Reshaping a minibinder against a Chloroflexota N-acetyltransferase

The surface this binder covers is mostly a stretch of beta sheet, bordered by loops and the start of a helix, on an N-acetyltransferase from Chloroflexota. It mixes hydrophobic side chains with polar and positively charged ones. The binder, an 83-residue miniprotein, meets it with its first and third helices. Every structure and binding outcome here is computed, and none has been measured.

The target sequence: MDSEQIEVKNNPEKNRFEVILGDQIAMVQYMIAGKNIVFTHTEVPPEFEGKGIAGKMARVALDFAKDEGYRVQALCPFIAAYVRRHPEYQTITWGY

The starting binder: NEEEEEDEEERERILIEIRKRDFRRVLKNMIREDIKDEEAAERVIRYVDRLLERINPDSVKDFERKQYRILKMVMELIERAAR

Each step makes one swap in the baseline, meaning the best design so far, and is compared with that baseline.

1. Is E33D likely to strengthen binding? No, it probably weakens it. The binder's Glu33, on helix 1, forms a salt bridge with the target's Arg71. The shorter aspartate keeps that bridge and meets the target's Trp94, but the binder's Arg25 and Val26 lose their hold on the same tryptophan. Keeping the bridge with less reach may pull this helix into a poorer position. Glu33 stays.

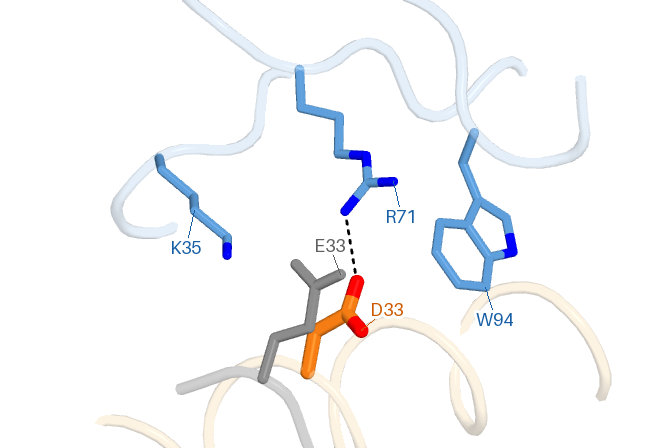
E33D near the target's Lys35, Arg71 and Trp94, with the old side chain in gray, the new one in orange and target residues in blue. Dashes in these pictures mark polar contacts in a single prediction; the text goes by what most predictions agree on, which may be fewer bonds.

2. Which better describes the M75F variant, a stronger binder than the baseline or a weaker one? A weaker one, by prediction. On helix 3, the binder's Met75 rests against the target's Met31 and Ala33, and phenylalanine extends that contact to Val38. Elsewhere, the binder's Asp34 gains a hydrogen bond to the target's Asn36, while its Val26 leaves Trp94. A rigid ring may be too bulky here, so the swap is dropped.

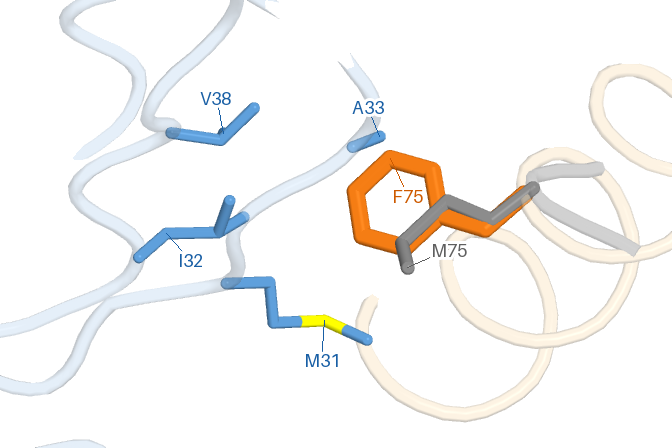
M75F with the target's Met31, Ile32, Ala33 and Val38.

3. Up, down, or flat: predicted binding after L71M? Down. Leucine and methionine at this helix 3 position both lie against the target's Met31 and Val38. The losses appear over on helix 1, where Arg19 leaves the target's Pro77, and Arg25 and Val26 leave its Trp94. Branched leucine may seat the whole binder better than flexible methionine does, and it remains in the baseline.

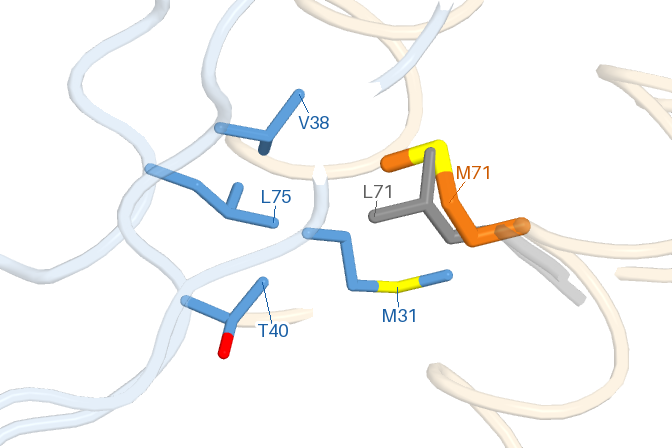
L71M with the target's Met31, Val38, Thr40 and Leu75.

4. Is M30I expected to give a better binder, a worse one, or an equivalent one? A better one. The binder's Met30, on helix 1, touches the target's Val38 and Gln73. Isoleucine keeps Gln73 and trades Val38 for Asn36, while the neighboring binder residue Asn29 gains a hydrogen bond to Gln73. A shorter, stiffer hydrophobic side chain plausibly lets the helix settle against the sheet. M30I joins the baseline.

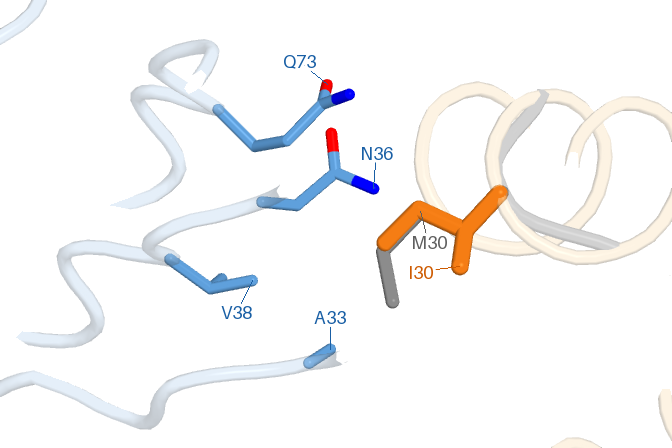
M30I with the target's Ala33, Asn36, Val38 and Gln73.

5. What does E33Q do to predicted binding strength? It decreases it. Glutamine has glutamate's length without its charge, so the salt bridge to the target's Arg71 becomes a hydrogen bond. The binder's Asp34 gains a hydrogen bond to the target's Asn36, but its Arg19 and Gln67 lose theirs to the backbone of Thr40, and its Tyr68 loses one to Asn15. The negative charge seems to matter, and Glu33 stays.

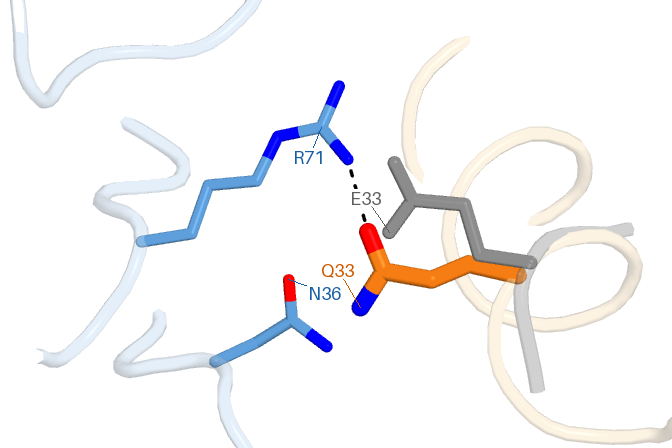
E33Q with the target's Asn36 and Arg71.

6. Can D34E be regarded as beneficial for engaging the target? Yes, in the prediction it is. The binder's Asp34, on helix 1, only grazes the target's Ala33 and Asn36. Glutamate also touches lightly, but reaches the loop residues Gly34 and Lys35 as well, perhaps bringing its charge nearer the lysine. Meanwhile the binder's Ile30 shifts from the target's Gln73 to Ala33. D34E is carried forward.

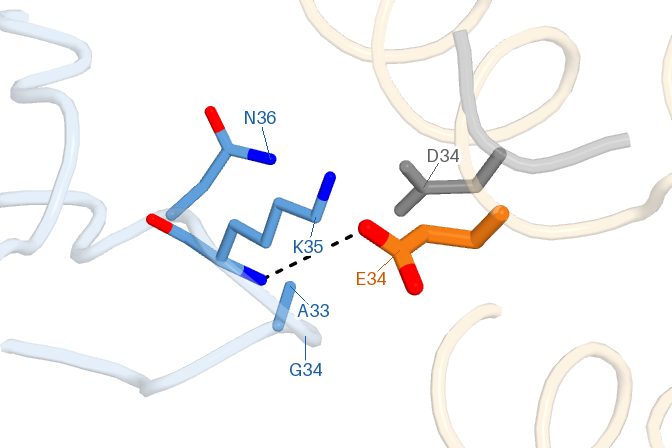
D34E with the target's Ala33, Gly34, Lys35 and Asn36.

7. Is E64Y likely to strengthen binding? No, it probably weakens it. The binder's Glu64, on helix 3, lies against the target's His41. Tyrosine does the same, and the binder's Glu33 picks up contact with the target's Lys35, so the contacts do not explain the decline. One possibility is that a carboxylate is a better partner for this histidine than a bulky ring. Glu64 stays.

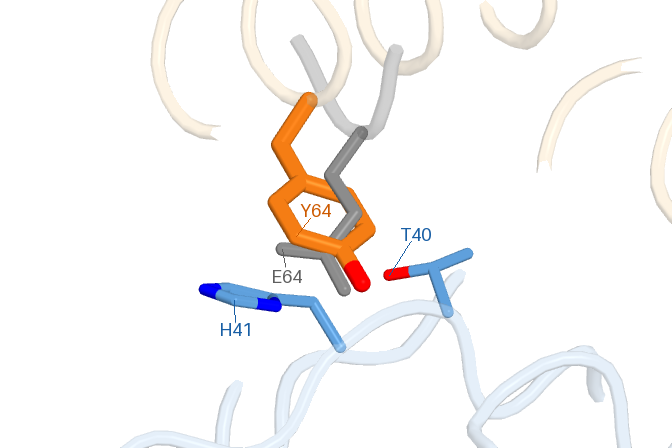
E64Y with the target's Thr40 and His41.

8. Does Q67F make a stronger or a weaker binder than the baseline? A far weaker one, the prediction says. From helix 3, the binder's Gln67 hydrogen-bonds to the backbone of the target's Thr40. Phenylalanine cannot, and leans on the target's Leu75 instead. The binder's Ile30 regains Gln73, but its Asn29 loses a hydrogen bond there and its Val26 leaves Trp94. Hydrophobic contact appears a poor substitute for a polar group beside this backbone. The swap is discarded.

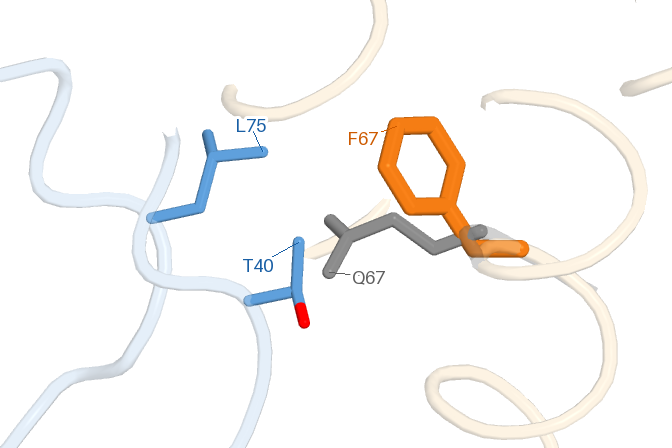
Q67F with the target's Thr40 and Leu75.

9. Up, down, or flat: computed binding after F23Y? Sharply down. The binder's Phe23, on helix 1, sits against the target's Leu75, and so does tyrosine, with no other contacts changing. The contacts therefore leave this large drop unexplained. The only chemical difference is a hydroxyl, which could be costly if buried in a greasy spot without a hydrogen-bond partner. Phe23 is kept.

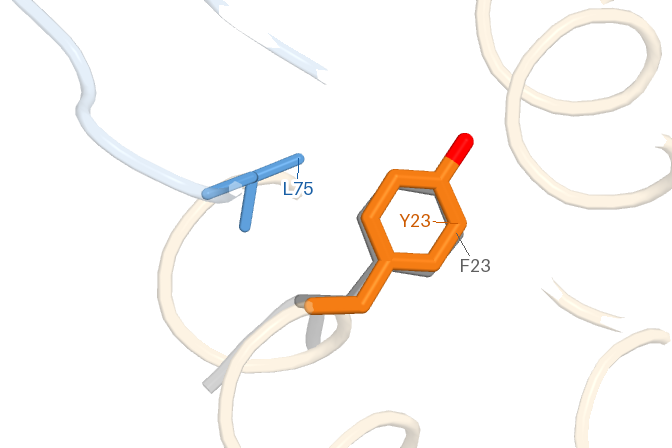
F23Y with the target's Leu75.

10. How does V26L rate in the prediction: better, worse, or equivalent? Much worse. The binder's Val26, on helix 1, nestles among the target's Gln73, Leu75 and Trp94. Leucine loses Trp94, and the surroundings rearrange. The binder's Asn29 moves its hydrogen bond from Gln73 to Trp94, Ile30 moves from Ala33 to Gln73, Glu34 bonds to Asn36, and Glu64 leaves His41. Such widespread change suggests that the larger side chain does not fit. Val26 stays.

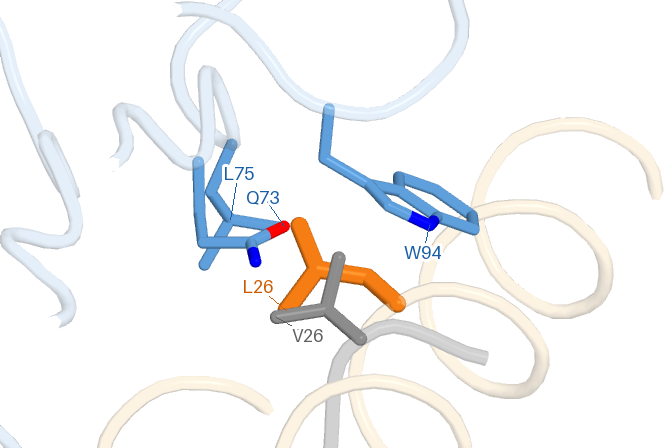
V26L with the target's Gln73, Leu75 and Trp94.

11. What impact does K72R have on modelled binding strength? Essentially none. The binder's Lys72, on helix 3, touches the target's Met31, as does arginine. Both offer a long hydrocarbon stem with a positive tip, and the methionine presumably responds to the stem. The baseline keeps lysine.

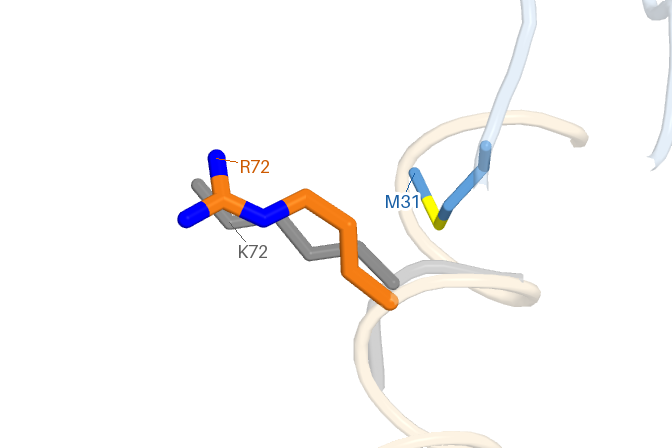
K72R with the target's Met31.

12. Can R25N be counted as a benefit for engaging the target? No, it is predicted to be inconsequential. In this baseline the binder's Arg25, on helix 1, only skims the target's Trp94, and asparagine does likewise. With so little contact, neither length nor charge seems to count for much. Arg25 remains.

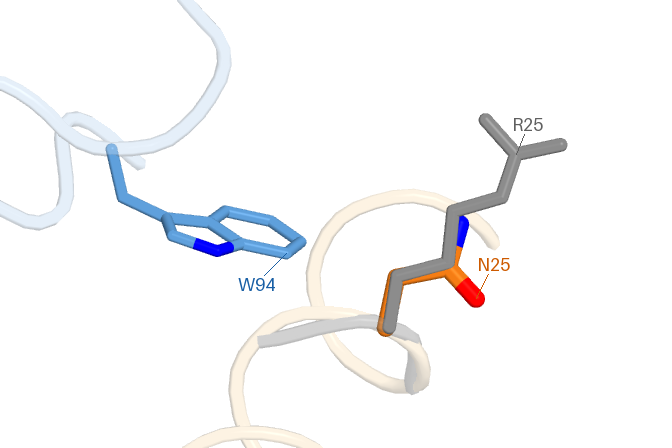
R25N with the target's Trp94.

13. Is M75I likely to strengthen binding? Yes, likely. The binder's Met75 now rests on the target's Ala33 alone, whereas isoleucine covers Met31 too. Helix 1 also draws in, with Arg25 meeting the target's Trp94, Ile30 meeting Gln73 and Glu33 meeting Lys35, although the binder's Tyr68 loses its hydrogen bond to Asn15. A compact, branched side chain may fill this spot without propping the binder away. M75I enters the baseline.

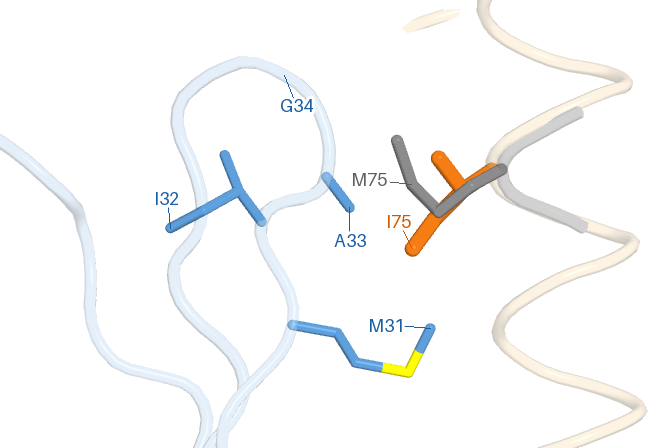
M75I with the target's Met31, Ile32, Ala33 and Gly34.

14. Which describes the Q67I variant, stronger than the baseline or weaker? Far weaker, as computed. The binder's Gln67 here makes only light contact with the target's Thr40 and Leu75, and isoleucine keeps just Leu75. The binder's Val26 also loses Leu75, and its Ile30 loses Ala33 and Asn36. Together with Q67F, this suggests that the position needs a slender polar side chain even when no steady hydrogen bond shows. Gln67 stays.

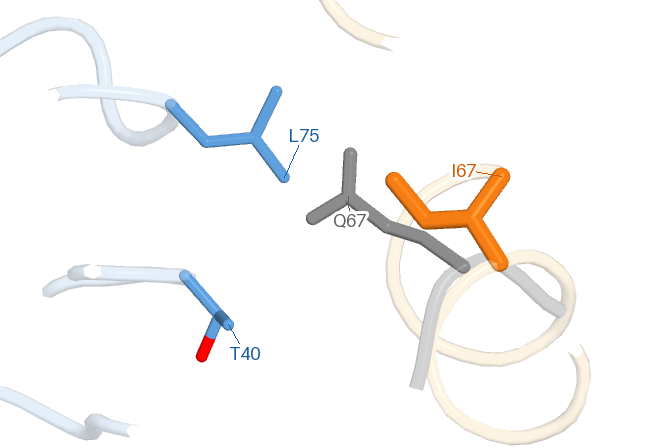
Q67I with the target's Thr40 and Leu75.

15. Up, down, or flat: expected binding after V26A? Flat. Alanine keeps the target's Leu75 but gives up valine's contacts with Gln73 and Trp94. The binder's Ile30 leaves the target's Ala33, while its Arg19 gains a hydrogen bond to the backbone of Thr40. Since alanine can lose Trp94 harmlessly, the trouble with leucine was more likely its bulk than that lost contact. The baseline keeps valine.

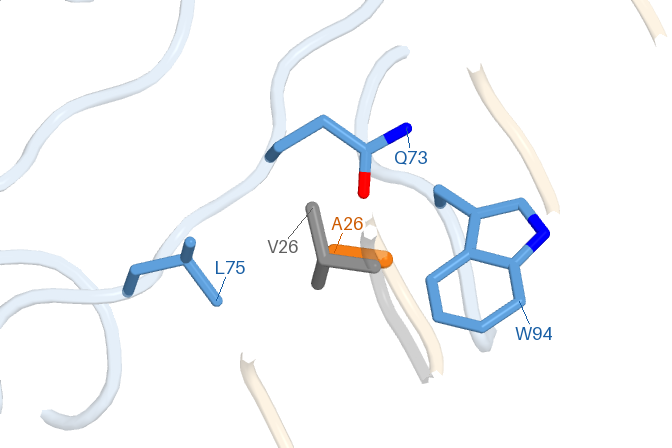
V26A with the target's Gln73, Leu75 and Trp94.

16. Is I75F predicted to be better, worse, or equivalent? Far worse. As in step 2, phenylalanine adds the target's Val38 to the contacts with Met31 and Ala33. But the binder's Ile30 loses Ala33 and Asn36, and its Glu33 no longer lies against Lys35. The ring seems to gain its own contact by crowding helix 1 off the same patch. Ile75 stays.

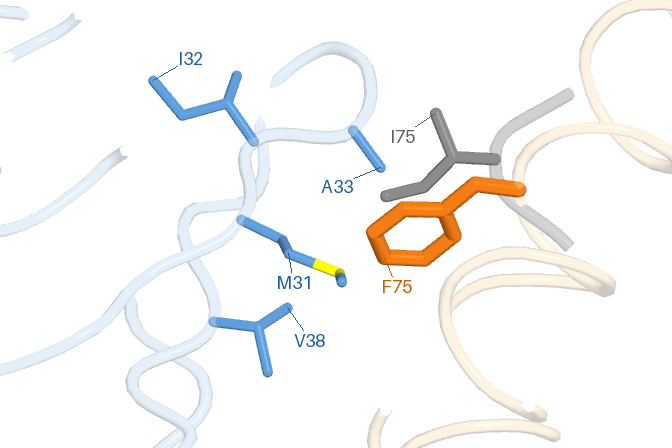
I75F with the target's Met31, Ile32, Ala33 and Val38.

17. What does E33D do to predicted binding strength on the present baseline? It leaves it about the same. The binder's Glu33 now forms salt bridges with the target's Lys35 and Arg71 and a hydrogen bond with Asn36. Aspartate gives up Lys35 and keeps the others, while the binder's Ile30 loses Ala33. Unlike in step 1, the Trp94 contacts survive, so the intervening swaps may have made a shorter acid tolerable. Glu33 is retained.

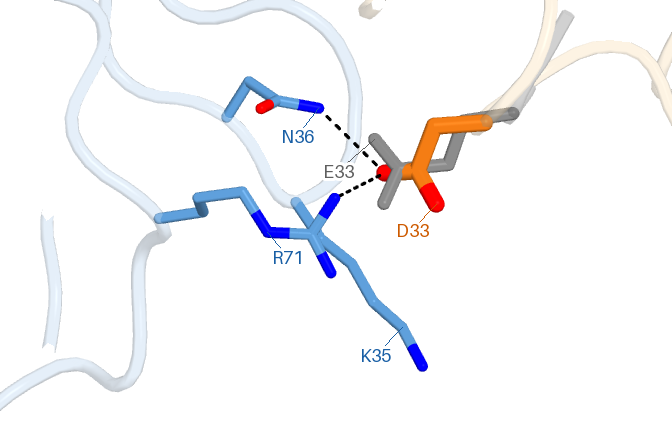
E33D with the target's Lys35, Asn36 and Arg71.

18. Can Y68K be regarded as beneficial for engaging the target? No, it is inconsequential in the model. The binder's Tyr68, on helix 3, lies against the target's Met31, and lysine maintains that contact. Its hydrocarbon stem apparently serves as well as an aromatic ring. Tyr68 stays.

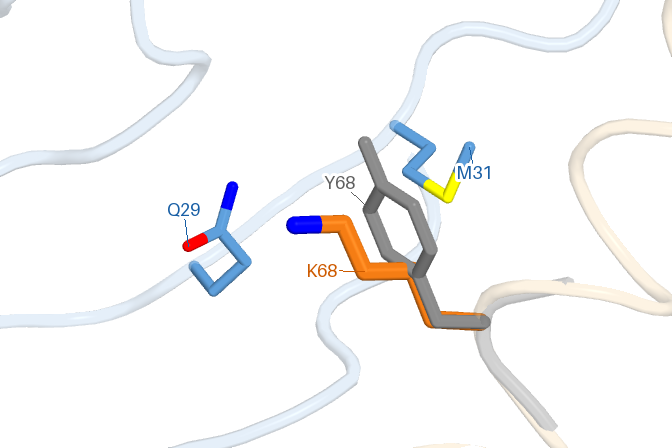
Y68K with the target's Gln29 and Met31.

19. Is K61I likely to strengthen binding? No, it is probably neutral. Neither lysine nor isoleucine at this position on the binder's helix 3 makes lasting contact with the target, which is presumably why trading a charge for a hydrophobic group changes so little. Lys61 stays.

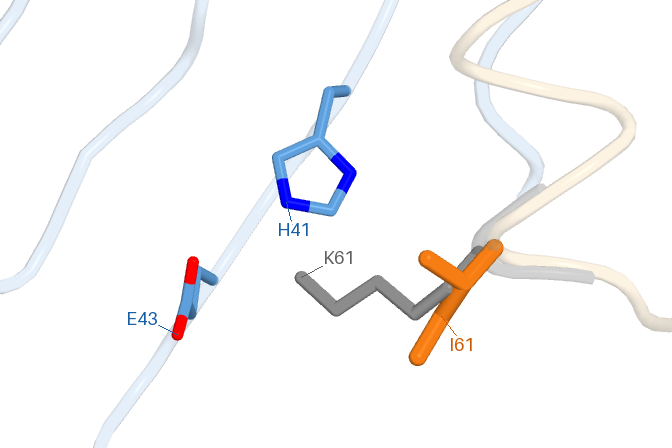
K61I with the target's His41 and Glu43.

The best design overall is M30I+D34E+M75I. It is predicted to bind far better than the starting design, and its interface is modelled with confidence.

Its sequence: NEEEEEDEEERERILIEIRKRDFRRVLKNIIREEIKDEEAAERVIRYVDRLLERINPDSVKDFERKQYRILKMVIELIERAAR

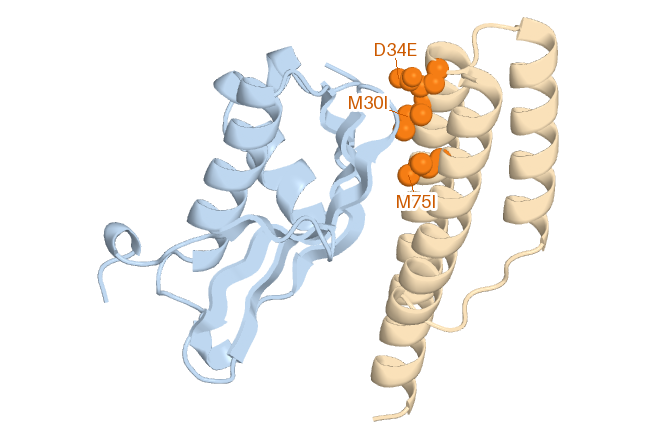
The final complex, with the target in pale blue, the binder in pale orange and the side chains that differ from the start as orange spheres.

So what does this target want? The predictions favor compact hydrophobic side chains against its sheet. That means isoleucine at binder position 30, by the target's Ala33, Asn36 and Gln73, isoleucine at 75, over Met31 and Ala33, and leucine at 71, over Met31 and Val38. Against the target's Leu75, they favor phenylalanine at binder position 23 and a small residue, valine or alanine, at 26.

Around that core, the predictions favor polar groups. An acid at binder position 33 pairs with the target's Arg71, and glutamate there reaches Lys35 as well. Glutamate at 34 meets the loop, hydrogen-bonding to the backbone of Lys35 in the final model, while glutamate at 64 hydrogen-bonds to His41. Glutamine is preferred at 67, beside Thr40. Binder positions 25, 61, 68 and 72 each tolerate the one alternative tried.

The changes the predictions disfavor most are a hydroxyl on the ring at binder position 23, extra bulk at 26, an aromatic ring at 75 and a hydrophobic replacement at 67. Removing the charge at 33, or placing tyrosine at 64 or methionine at 71, also costs predicted binding. On this surface, a side chain that touches more of the target can still be expected to do harm if it unseats its neighbors.